The target is a bacterial DUF1415 domain-containing protein, or possibly one domain of it.

Target sequence: MDASEAEAIDATRQWVETHIIADNLCPFAAREMARNSIQYAVVPGAGLERCLQALGDELLNLDANRDAETTLVIFKDGFRDFDTYLELLDYAEALLEMQGYEGIYQLASFHPEYVFEDTEEDDAANYTNRSPYPMLHLLRESSVEAAINAYAGDVEEVPGRNEELMRERGVELLVSRLKACAHAARQADKQG

Starting minibinder sequence: EKMSEEELEQLIFQVDLKFAILILLLELLADSEENGEDDEELEEEFDSAMEEIYELLRELRRQQ

Computed backbone of the complex, before any changes:
């Protein structure tokens, strides 16, 4: 694994810890982190074929490795344009269905410039899905179901709660938080 | 030169995956042509995927 791949993984791990888990944006993430069951896969390059190939290979890996609960597929070099990323997502969903994985796995989307359809670009609510890199989160449907069943509160209230929390924190803090993830990753790689 | 059962299952999976990707690349190429766009990189991706599928199919045939 080269230094730029290690940096991408470290930045993403910092993002999961300091953003997703710290603000409880995804009730499933804290459990997965504590169990050390999150896999990180880095895809170099920007070609659609290579990214779809990597996605298929990672789905097969989840089939073969029950100790891995979930995978974050990180696009180190490609899909920085959000519209281009949405095109990738459409084809990734089609690939999931074509490979017979519908109902077994699902995809969650994260992107540095994520914008919900019903928000403006500068809405802090978008930060529930903004990440250091473009990525796809591969989830087992069975894991999602188990987490919902174990959740003590009302899962349907989680999205609204998250959006309100992000607006309370404000865009300036959230921008700084995401930038800090990349900075921390560079410092960690220098030390070793 | 027979593959193991596990190796053969892996080969079949790769054939299926590559065909699915090829179909998706064709859809994208068709959209590009309808918009009058020339996407040389996408054409190269398609050609490369075609070459890979031919090699996978040759290997699969050798196992029969």
């Amino acid at each position: 694994m080269d230094a730029s791949e290690a940096e991408a993984i470290d930045a993403t791990r910092q993002w999961v810890e300091t953003h997703i888990i710290a603000d409880n944006l995804c009730p499933f993430a804290a459990r997965e982190m504590a169990r050390n069951s999150i896999q990180y896969a880095v895809v170099p390059g920007a070609g659609l074929e290579r990214c779809l190939q990597a996605l298929g290979d990672e789905l097969l890996n989840l089939d073969a490795n029950r100790d891995a609960e979930t995978t974050l597929v990180i696009f180190k070099d490609g899909f920085r344009d959000f519209d281009t990323y949405l095109e990738l997502l459409d084809y990734a969903e089609a690939l999931l269905e074509m490979q017979g994985y519908e109902g077994i796995y699902q995809l969650a989307s994260f992107h540095p410039e994520y914008v919900f359809e019903d928000t403006e670009e500068d809405d802090a609510a978008n930060y529930t899905n903004r990440s250091p890199y473009p990525m796809l989160h591969l989830l087992r449907e069975s894991s999602v179901e188990a987490a919902i069943n174990a959740y003590a509160g009302d899962v349907e209230e989680v999205p609204g709660r998250n959006e309100e929390l992000m607006r309370e924190r404000g865009v300036e803090l959230l921008v700084s938080r995401l930038k800090a993830c990349a900075h921390a990753a560079r410092q960690a790689d220098k030390q070793g | 030169e027979k593959m193991s059962e596990e190796e053969l299952e892996q080969l079949i999976f790769q054939v299926d995956l590559k065909f699915a990707i090829l179909i998706l690349l064709l859809e994208l190429l068709a959209d590009s042509e309808e918009n009058g766009e020339d996407d040389e990189e996408l054409e190269e991706e398609f050609d490369s995927a075609m070459e890979e599928i031919y090699e996978l199919l040759r290997e699969l045939r050798r196992q029969q």

All structures and effects on binding described here are a computer model's best guesses, and none has been measured.

## Variant 1: Asp16Lys and Leu28Ala

These two substitutions in the binder's first helix are expected to help a great deal. Asp16 makes a backbone hydrogen bond with the target's Gln99, whereas Lys16 only grazes that residue. Ala28 still rests against the target's Tyr91, as the larger leucine does. The contacts don't explain so large a gain, though shedding an acidic group may suit this acid-rich target, and alanine may fit more easily beside the tyrosine. Both substitutions enter the baseline, the best design so far.

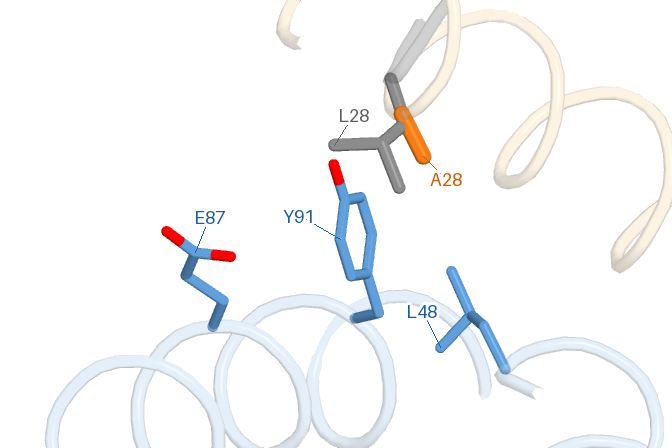
Leu28Ala beside the target's Leu48, Glu87 and Tyr91, with the old side chain in gray, the new one in orange and target residues in blue. Dashes in these pictures mark polar contacts in a single prediction; only those that persist from model to model count as bonds in the text.

## Variant 2: Lys18Arg, Ala20Leu and Leu24Ile

This trio is predicted to be strongly deleterious. In the binder's first helix, Arg18 keeps lysine's salt bridge to the target's Glu49 and hydrogen bond to Gln53. Leu20 reaches the target's Leu95 as well as Met98, but Ile24 holds only Tyr91, giving up Leu52, Leu95 and Met98. The binder's Gln14 and Leu17 also lose contacts. One possible reading is that the bulkier residue at 20 crowds its neighbors out of place. The baseline stands.

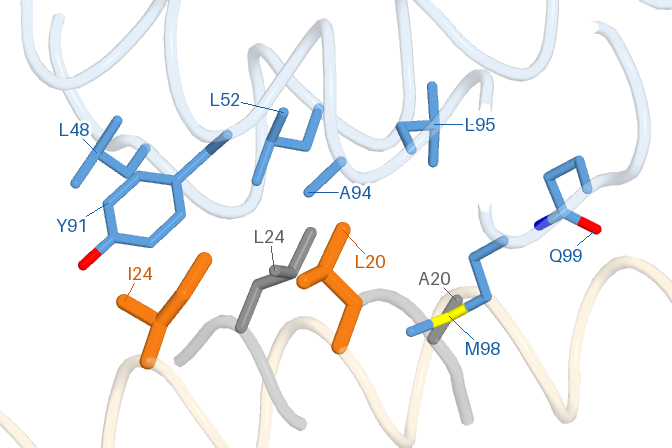
Leu24Ile and Ala20Leu, with target residues including Leu52, Tyr91, Leu95 and Met98.

## Variant 3: Gln14Leu and Lys18Phe

The pair comes out far behind in the prediction. In the baseline, the binder's Gln14 hydrogen bonds to the target's Gln53 and Asp57, while Lys18 engages Glu49 and Gln53. Leucine and phenylalanine side chains can do neither job, and the model cannot place this variant reliably. This strip of the target seems to need polar partners, so both substitutions are dropped.

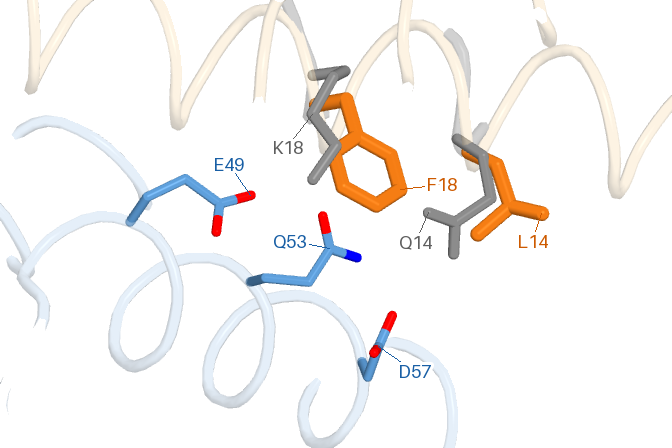
Gln14Leu and Lys18Phe laid onto the earlier design's pose, near the target's Glu49, Gln53 and Asp57.

## Variant 4: Ala20Asn, Glu27Lys and Leu57Glu

Together these are expected to hurt badly. The binder docks differently: position 20 leaves the target's Met98 to hydrogen bond with Gln53, and position 27 moves from the fringe of Tyr91 to Glu49. On the second helix, position 57 previously has no lasting target contact, but as glutamate it hydrogen bonds to Gln99 and Tyr101 and approaches the like-charged Asp63. Replacing that leucine may disturb the packing between the binder's helices. Nothing is kept.

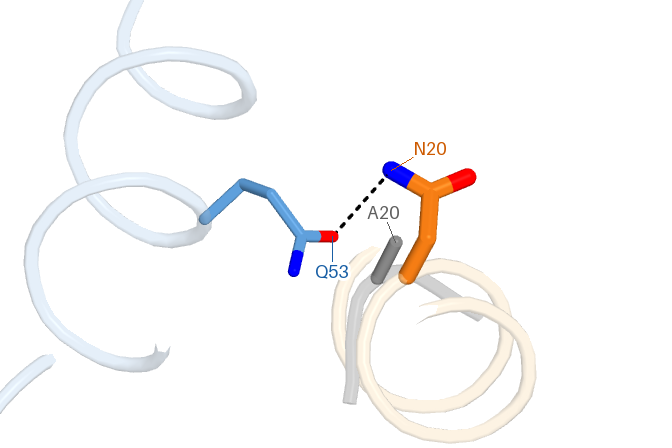
Ala20Asn and the target's Gln53, with the old binder laid onto the new pose.

## Variant 5: Leu17Gln and Ala28Leu

The prediction puts this variant well behind the baseline, which stays. The binder's Leu17 lies against the target's Gly56, Leu95 and Gln99. Glutamine lets go of Leu95 and hydrogen bonds to Asp57, while the binder's Gln14 loses its bonds to Gln53 and Asp57. A polar group probably serves this largely nonpolar spot poorly. The restored Leu28 adds contact with the target's Leu48, but it also undoes part of variant 1 and may share the blame.

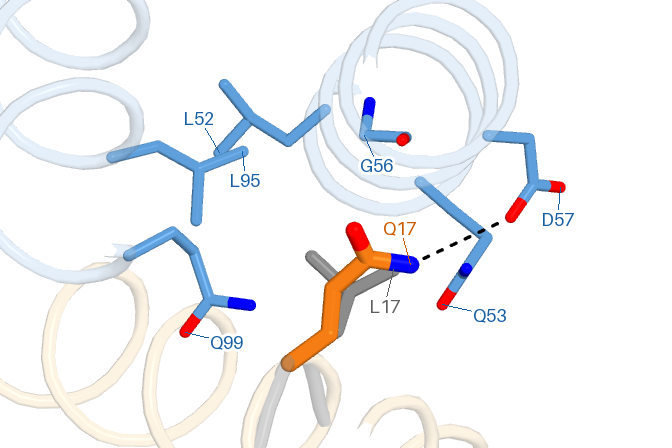
Leu17Gln, with target residues including Gly56, Asp57, Leu95 and Gln99.

## Variant 6: Leu17Ile, Ile21Val and Leu42Phe

Although all three remain hydrophobic, they are predicted to be highly deleterious. Ile17 trades the target's Leu95 for Leu60, the shorter Val21 no longer reaches Gln53, and Phe42 on the second helix loses a faint contact with Leu48. The binder's Gln14 hydrogen bonds and Lys18 salt bridge disappear too. Shape at the center of the interface may be what keeps those polar groups aligned. The baseline is unchanged.

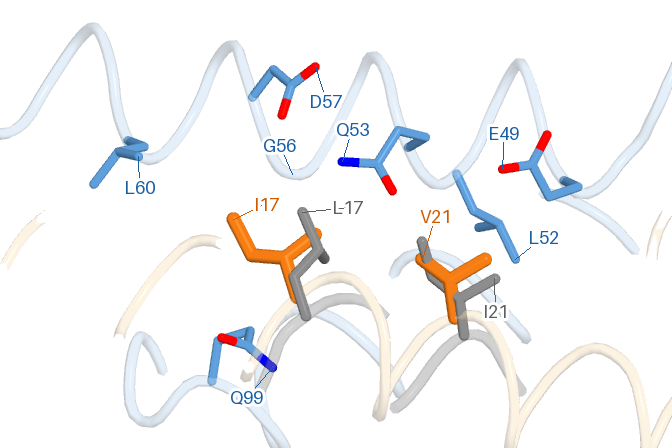
Leu17Ile and Ile21Val, with target residues including Glu49, Leu52, Gln53, Gly56 and Leu60.

## Variant 7: Ala20Asn and Glu45Gln

This combination is predicted to be neutral and is not adopted. Asn20 keeps alanine's contact with the target's Met98 and adds a hydrogen bond to Gln99, so asparagine alone does not force the altered pose of variant 4. On the binder's second helix, Gln45 preserves glutamate's hydrogen bonds to the backbone of the target's Leu48 and Glu49, without placing a negative charge beside Glu49. Both changes look sensible, yet they bring no net gain.

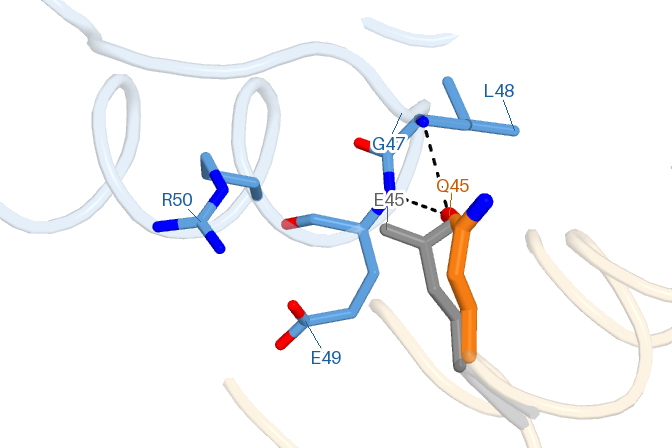
Glu45Gln beside the target's Gly47, Leu48, Glu49 and Arg50.

## Variant 8: Ile21Ala and Glu45Lys

These substitutions are expected to hurt severely, and neither is retained. With no trustworthy docking, only the old contacts offer clues. Alanine removes most of a binder side chain that sits against the target's Glu49, Leu52 and Gln53. Lysine at 45 might seem a good match for Glu49, but it cannot accept hydrogen bonds from backbone NH groups at the start of the target's helix, as glutamate presumably does.

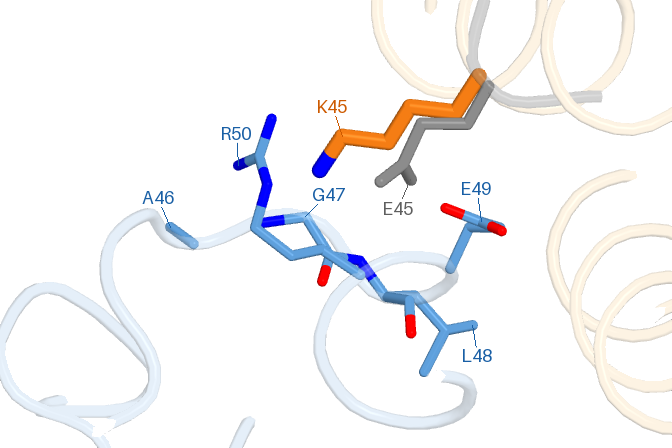
Glu45Lys laid onto the earlier design's pose, beside the target's Ala46, Gly47, Leu48, Glu49 and Arg50.

## Variant 9: Leu17Ser, Glu41Gln and Glu45Ile

This set comes out far behind in the prediction and is discarded. Little Ser17 loses the target's Gly56 and Leu95 and just brushes Gln99. Ile45 cannot hydrogen bond to the target's backbone, and Gln41 loses a marginal contact with the Ala46–Gly47 loop. The binder's Gln14 bonds and Lys18 salt bridge vanish as well. New nonpolar contacts elsewhere apparently cannot make up for weakening both helices' grip.

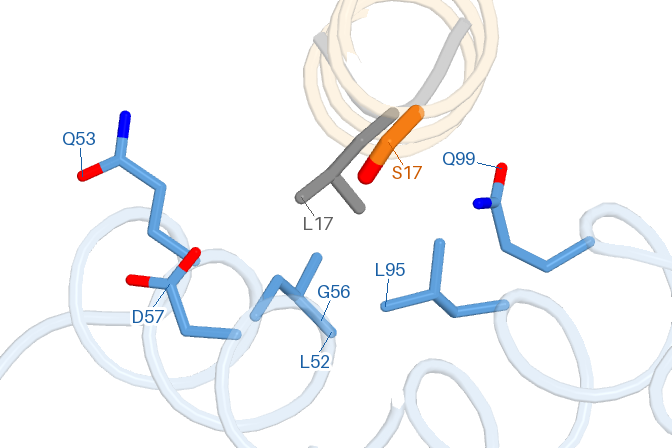
Leu17Ser, with target residues including Gly56, Leu95 and Gln99.

## Variant 10: Leu24Ile and Asp31Ile

The pair is expected to make little difference, so the baseline stays. Here the binder's Ile24 keeps leucine's contacts with the target's Leu52, Tyr91, Leu95 and Met98, which suggests that its losses in variant 2 depend on the accompanying substitutions. Ile31 gives up aspartate's hydrogen bond to Tyr91, a bond that appears dispensable.

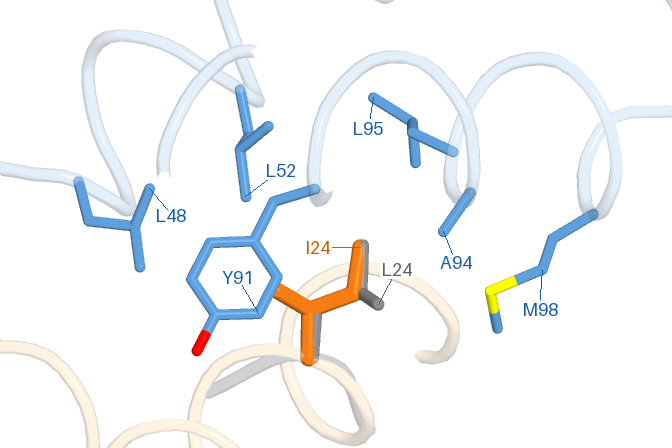
Leu24Ile, with target residues including Leu52, Tyr91, Leu95 and Met98.

## Variant 11: Ala20Asn, Leu22Ile and Asp31Lys

These three are predicted to be beneficial, and all join the baseline. Asn20 again touches the target's Met98 and hydrogen bonds to Gln99. Position 22 has no persistent target contact before or after, and Lys31 drops the bond to Tyr91. Elsewhere, the binder's Ile21 gains the target's Leu95, and Glu45 adds a backbone bond to Arg50. Since Asn20 brings no net gain in variant 7, its companions may contribute, perhaps through subtler seating or a less negative charge.

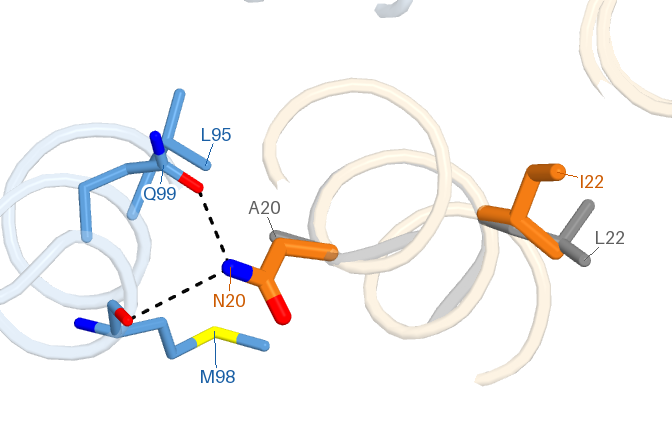
Ala20Asn and Leu22Ile, with the target's Leu95, Met98 and Gln99.

## Variant 12: Gln10Val, Glu45Gln and Gln63Asn

Against the new baseline, this variant comes out level in the prediction and is set aside. Position 10 skims the target's Leu60 either way, and position 63, near the binder's C-terminus, makes no lasting contact. Gln45 removes the like-charge pairing with the target's Glu49 and holds the backbone of Leu48 and Glu49, but not Arg50. The binder's Ile21 also slips off Leu95. Small gains and losses may cancel.

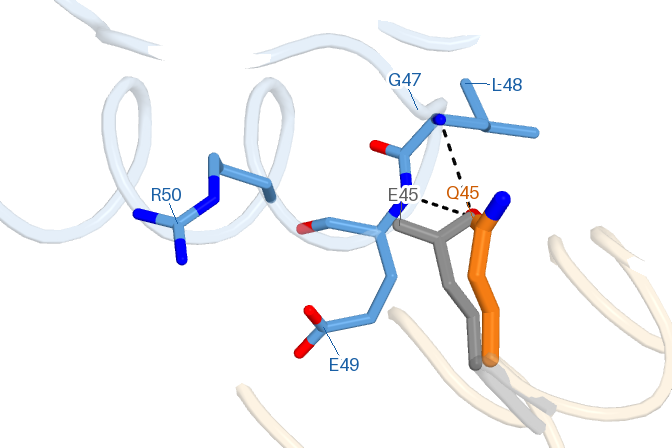
Glu45Gln with the target's Gly47, Leu48, Glu49 and Arg50.

## Variant 13: Ile21Val, Leu42Ala and Glu45Asn

Shortening these three binder side chains is expected to hurt considerably. Val21 again loses the target's Gln53, and Ala42 loses the light touch on Leu48. Asn45 has glutamine's amide but is one carbon shorter, and it no longer holds the target's backbone at all. Reach therefore seems to matter at 45, although valine at 21 could also account for the drop. None is carried forward.

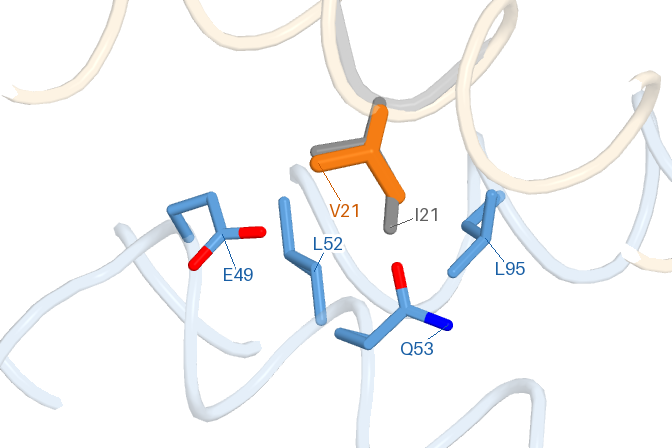
Ile21Val among the target's Glu49, Leu52, Gln53 and Leu95.

## Variant 14: Ile21Met, Leu24Ala and Glu41Asp

A large deleterious effect is predicted, leaving the baseline in place. The model finds no convincing way to dock the variant. In the baseline, the binder's Ile21 and Leu24 together cover the target's Leu52 and Leu95, with Leu24 extending to Tyr91 and Met98. Alanine would leave a gap there, and flexible methionine may fit less snugly than isoleucine. Glu41, only at the edge of the target's loop, is a less likely cause.

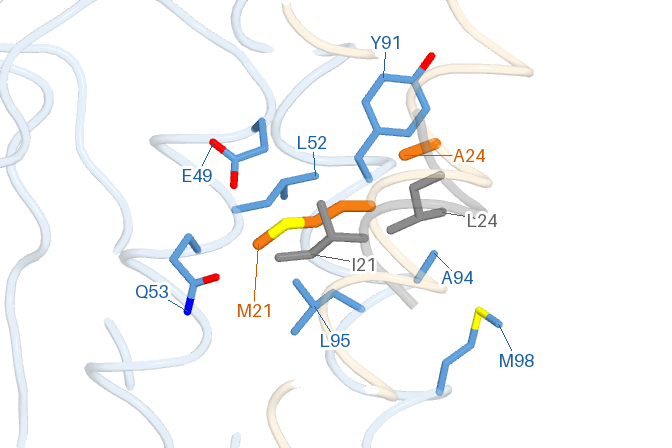
Ile21Met and Leu24Ala, with target residues including Leu52, Tyr91, Leu95 and Met98.

## Variant 15: Gln10Glu, Phe13Tyr and Glu45Gln

The predicted effect is neutral, and the baseline stands. Glu10 settles more firmly against the target's Leu60. Tyr13 keeps phenylalanine's contacts with Gly56, Leu60 and Tyr101, adding hydrogen bonds to Tyr101 and the Gly56 backbone. As in variant 12, the binder's Gln45 misses Arg50 and Ile21 loses Leu95. The new bonds may simply offset those losses, or the cost of taking a hydroxyl out of water.

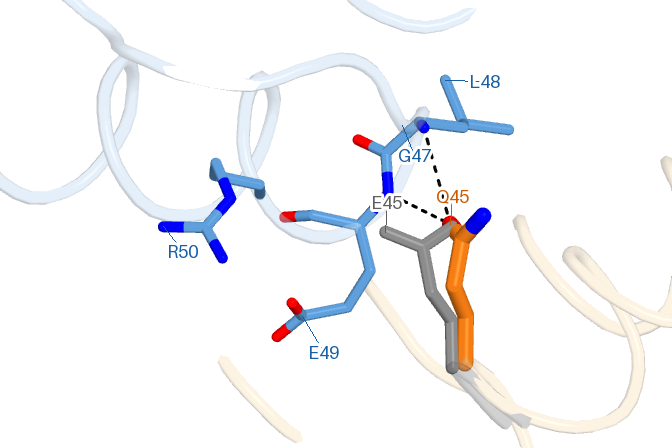
Glu45Gln next to the target's Gly47, Leu48, Glu49 and Arg50.

## Variant 16: Leu25Ile, Glu27Arg and Ala28Val

This trio comes out behind in the prediction and is not kept. Ile25 retains the target's Glu49 but loses Leu48, which Val28 now touches along with Tyr91. Arg27 loses a slight contact with Tyr91, and the binder's Glu45 lets go of Arg50. As in variant 5, a larger residue at 28 meets Leu48 while position 25 leaves it, hinting at crowding. Both new beta-branched residues may also be less comfortable in a helix.

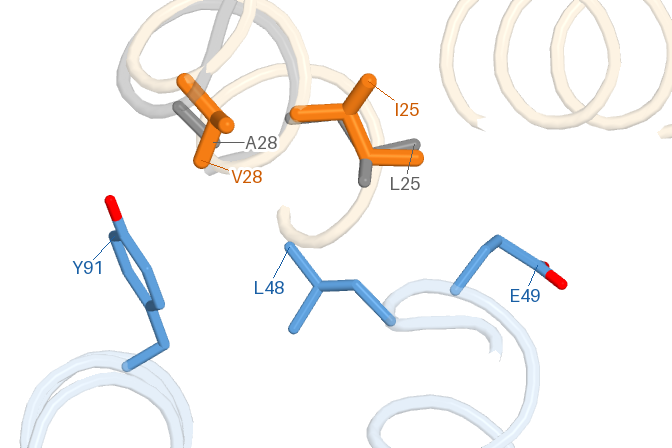
Ala28Val and Leu25Ile beside the target's Leu48, Glu49 and Tyr91.

## Variant 17: Glu34Lys and Arg58Ala

These substitutions are expected neither to help nor to hurt, and the baseline is retained. Binder positions 34 and 58, one on each helix, have no regular contact with the target before or after, which probably explains why changing their charges matters so little.

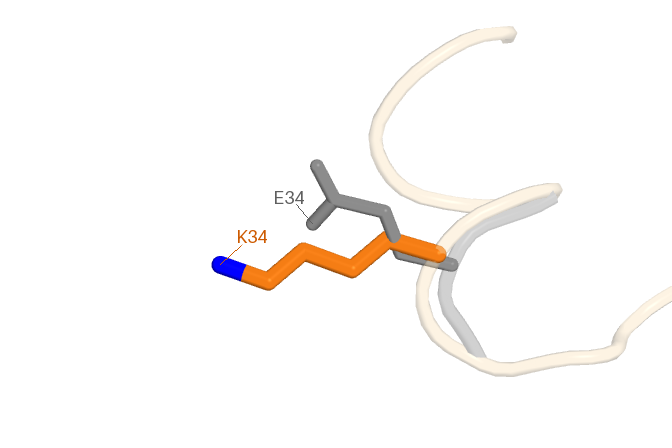
Glu34Lys, with no target residue close enough to be drawn.

## The resulting design

The best design overall is variant 11, carrying Asp16Lys, Ala20Asn, Leu22Ile, Leu28Ala and Asp31Lys. It comes out far ahead of the starting binder in the prediction, with a confidently modelled interface.

Final sequence: EKMSEEELEQLIFQVKLKFNIIILLLEALAKSEENGEDDEELEEEFDSAMEEIYELLRELRRQQ

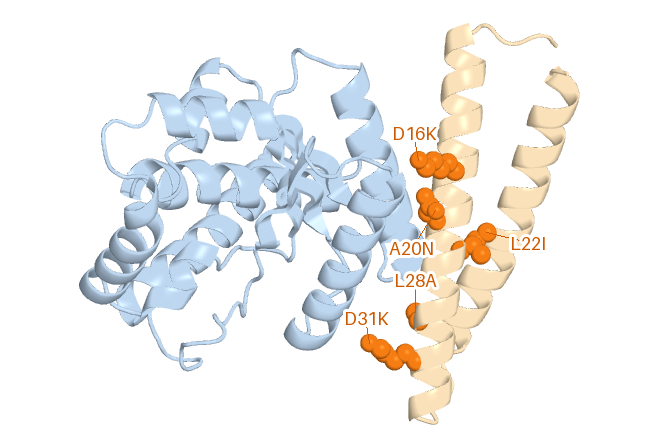
The whole final complex, with the target in pale blue, the binder in pale orange and side chains that differ from the start as orange spheres.

## What the target wants

The predictions favor a well-fitted hydrophobic stripe on the binder's first helix, facing the target's Leu52, Gly56, Tyr91, Leu95 and Met98. That means leucine at 17, isoleucine at 21, and leucine or isoleucine at 24. Every variant altering 17 or 21 falls far behind, though always alongside other substitutions. An aromatic ring at 13 covers the target's Leu60 and Tyr101, while Leu25 and a small Ala28 suit the end near Leu48 and Tyr91.

Beside that stripe, the predictions favor polar partners: the binder's Gln14 for the target's Gln53 and Asp57, and Lys18 for Glu49 and Gln53. Alanine or asparagine fits at 20. On the second helix, position 45 appears to need glutamate or glutamine, long enough to accept hydrogen bonds from the target's backbone around Leu48 and Glu49. Lysines replace aspartates at 16 and 31 in the improved designs, although their individual contributions are unknown.

The changes to avoid, by these predictions, are shrinking or reshaping the central hydrophobic residues, making 17 polar, making 14 and 18 greasy, adding hydrophobic bulk at 20 or 28, and losing the reach or hydrogen bonding of 45.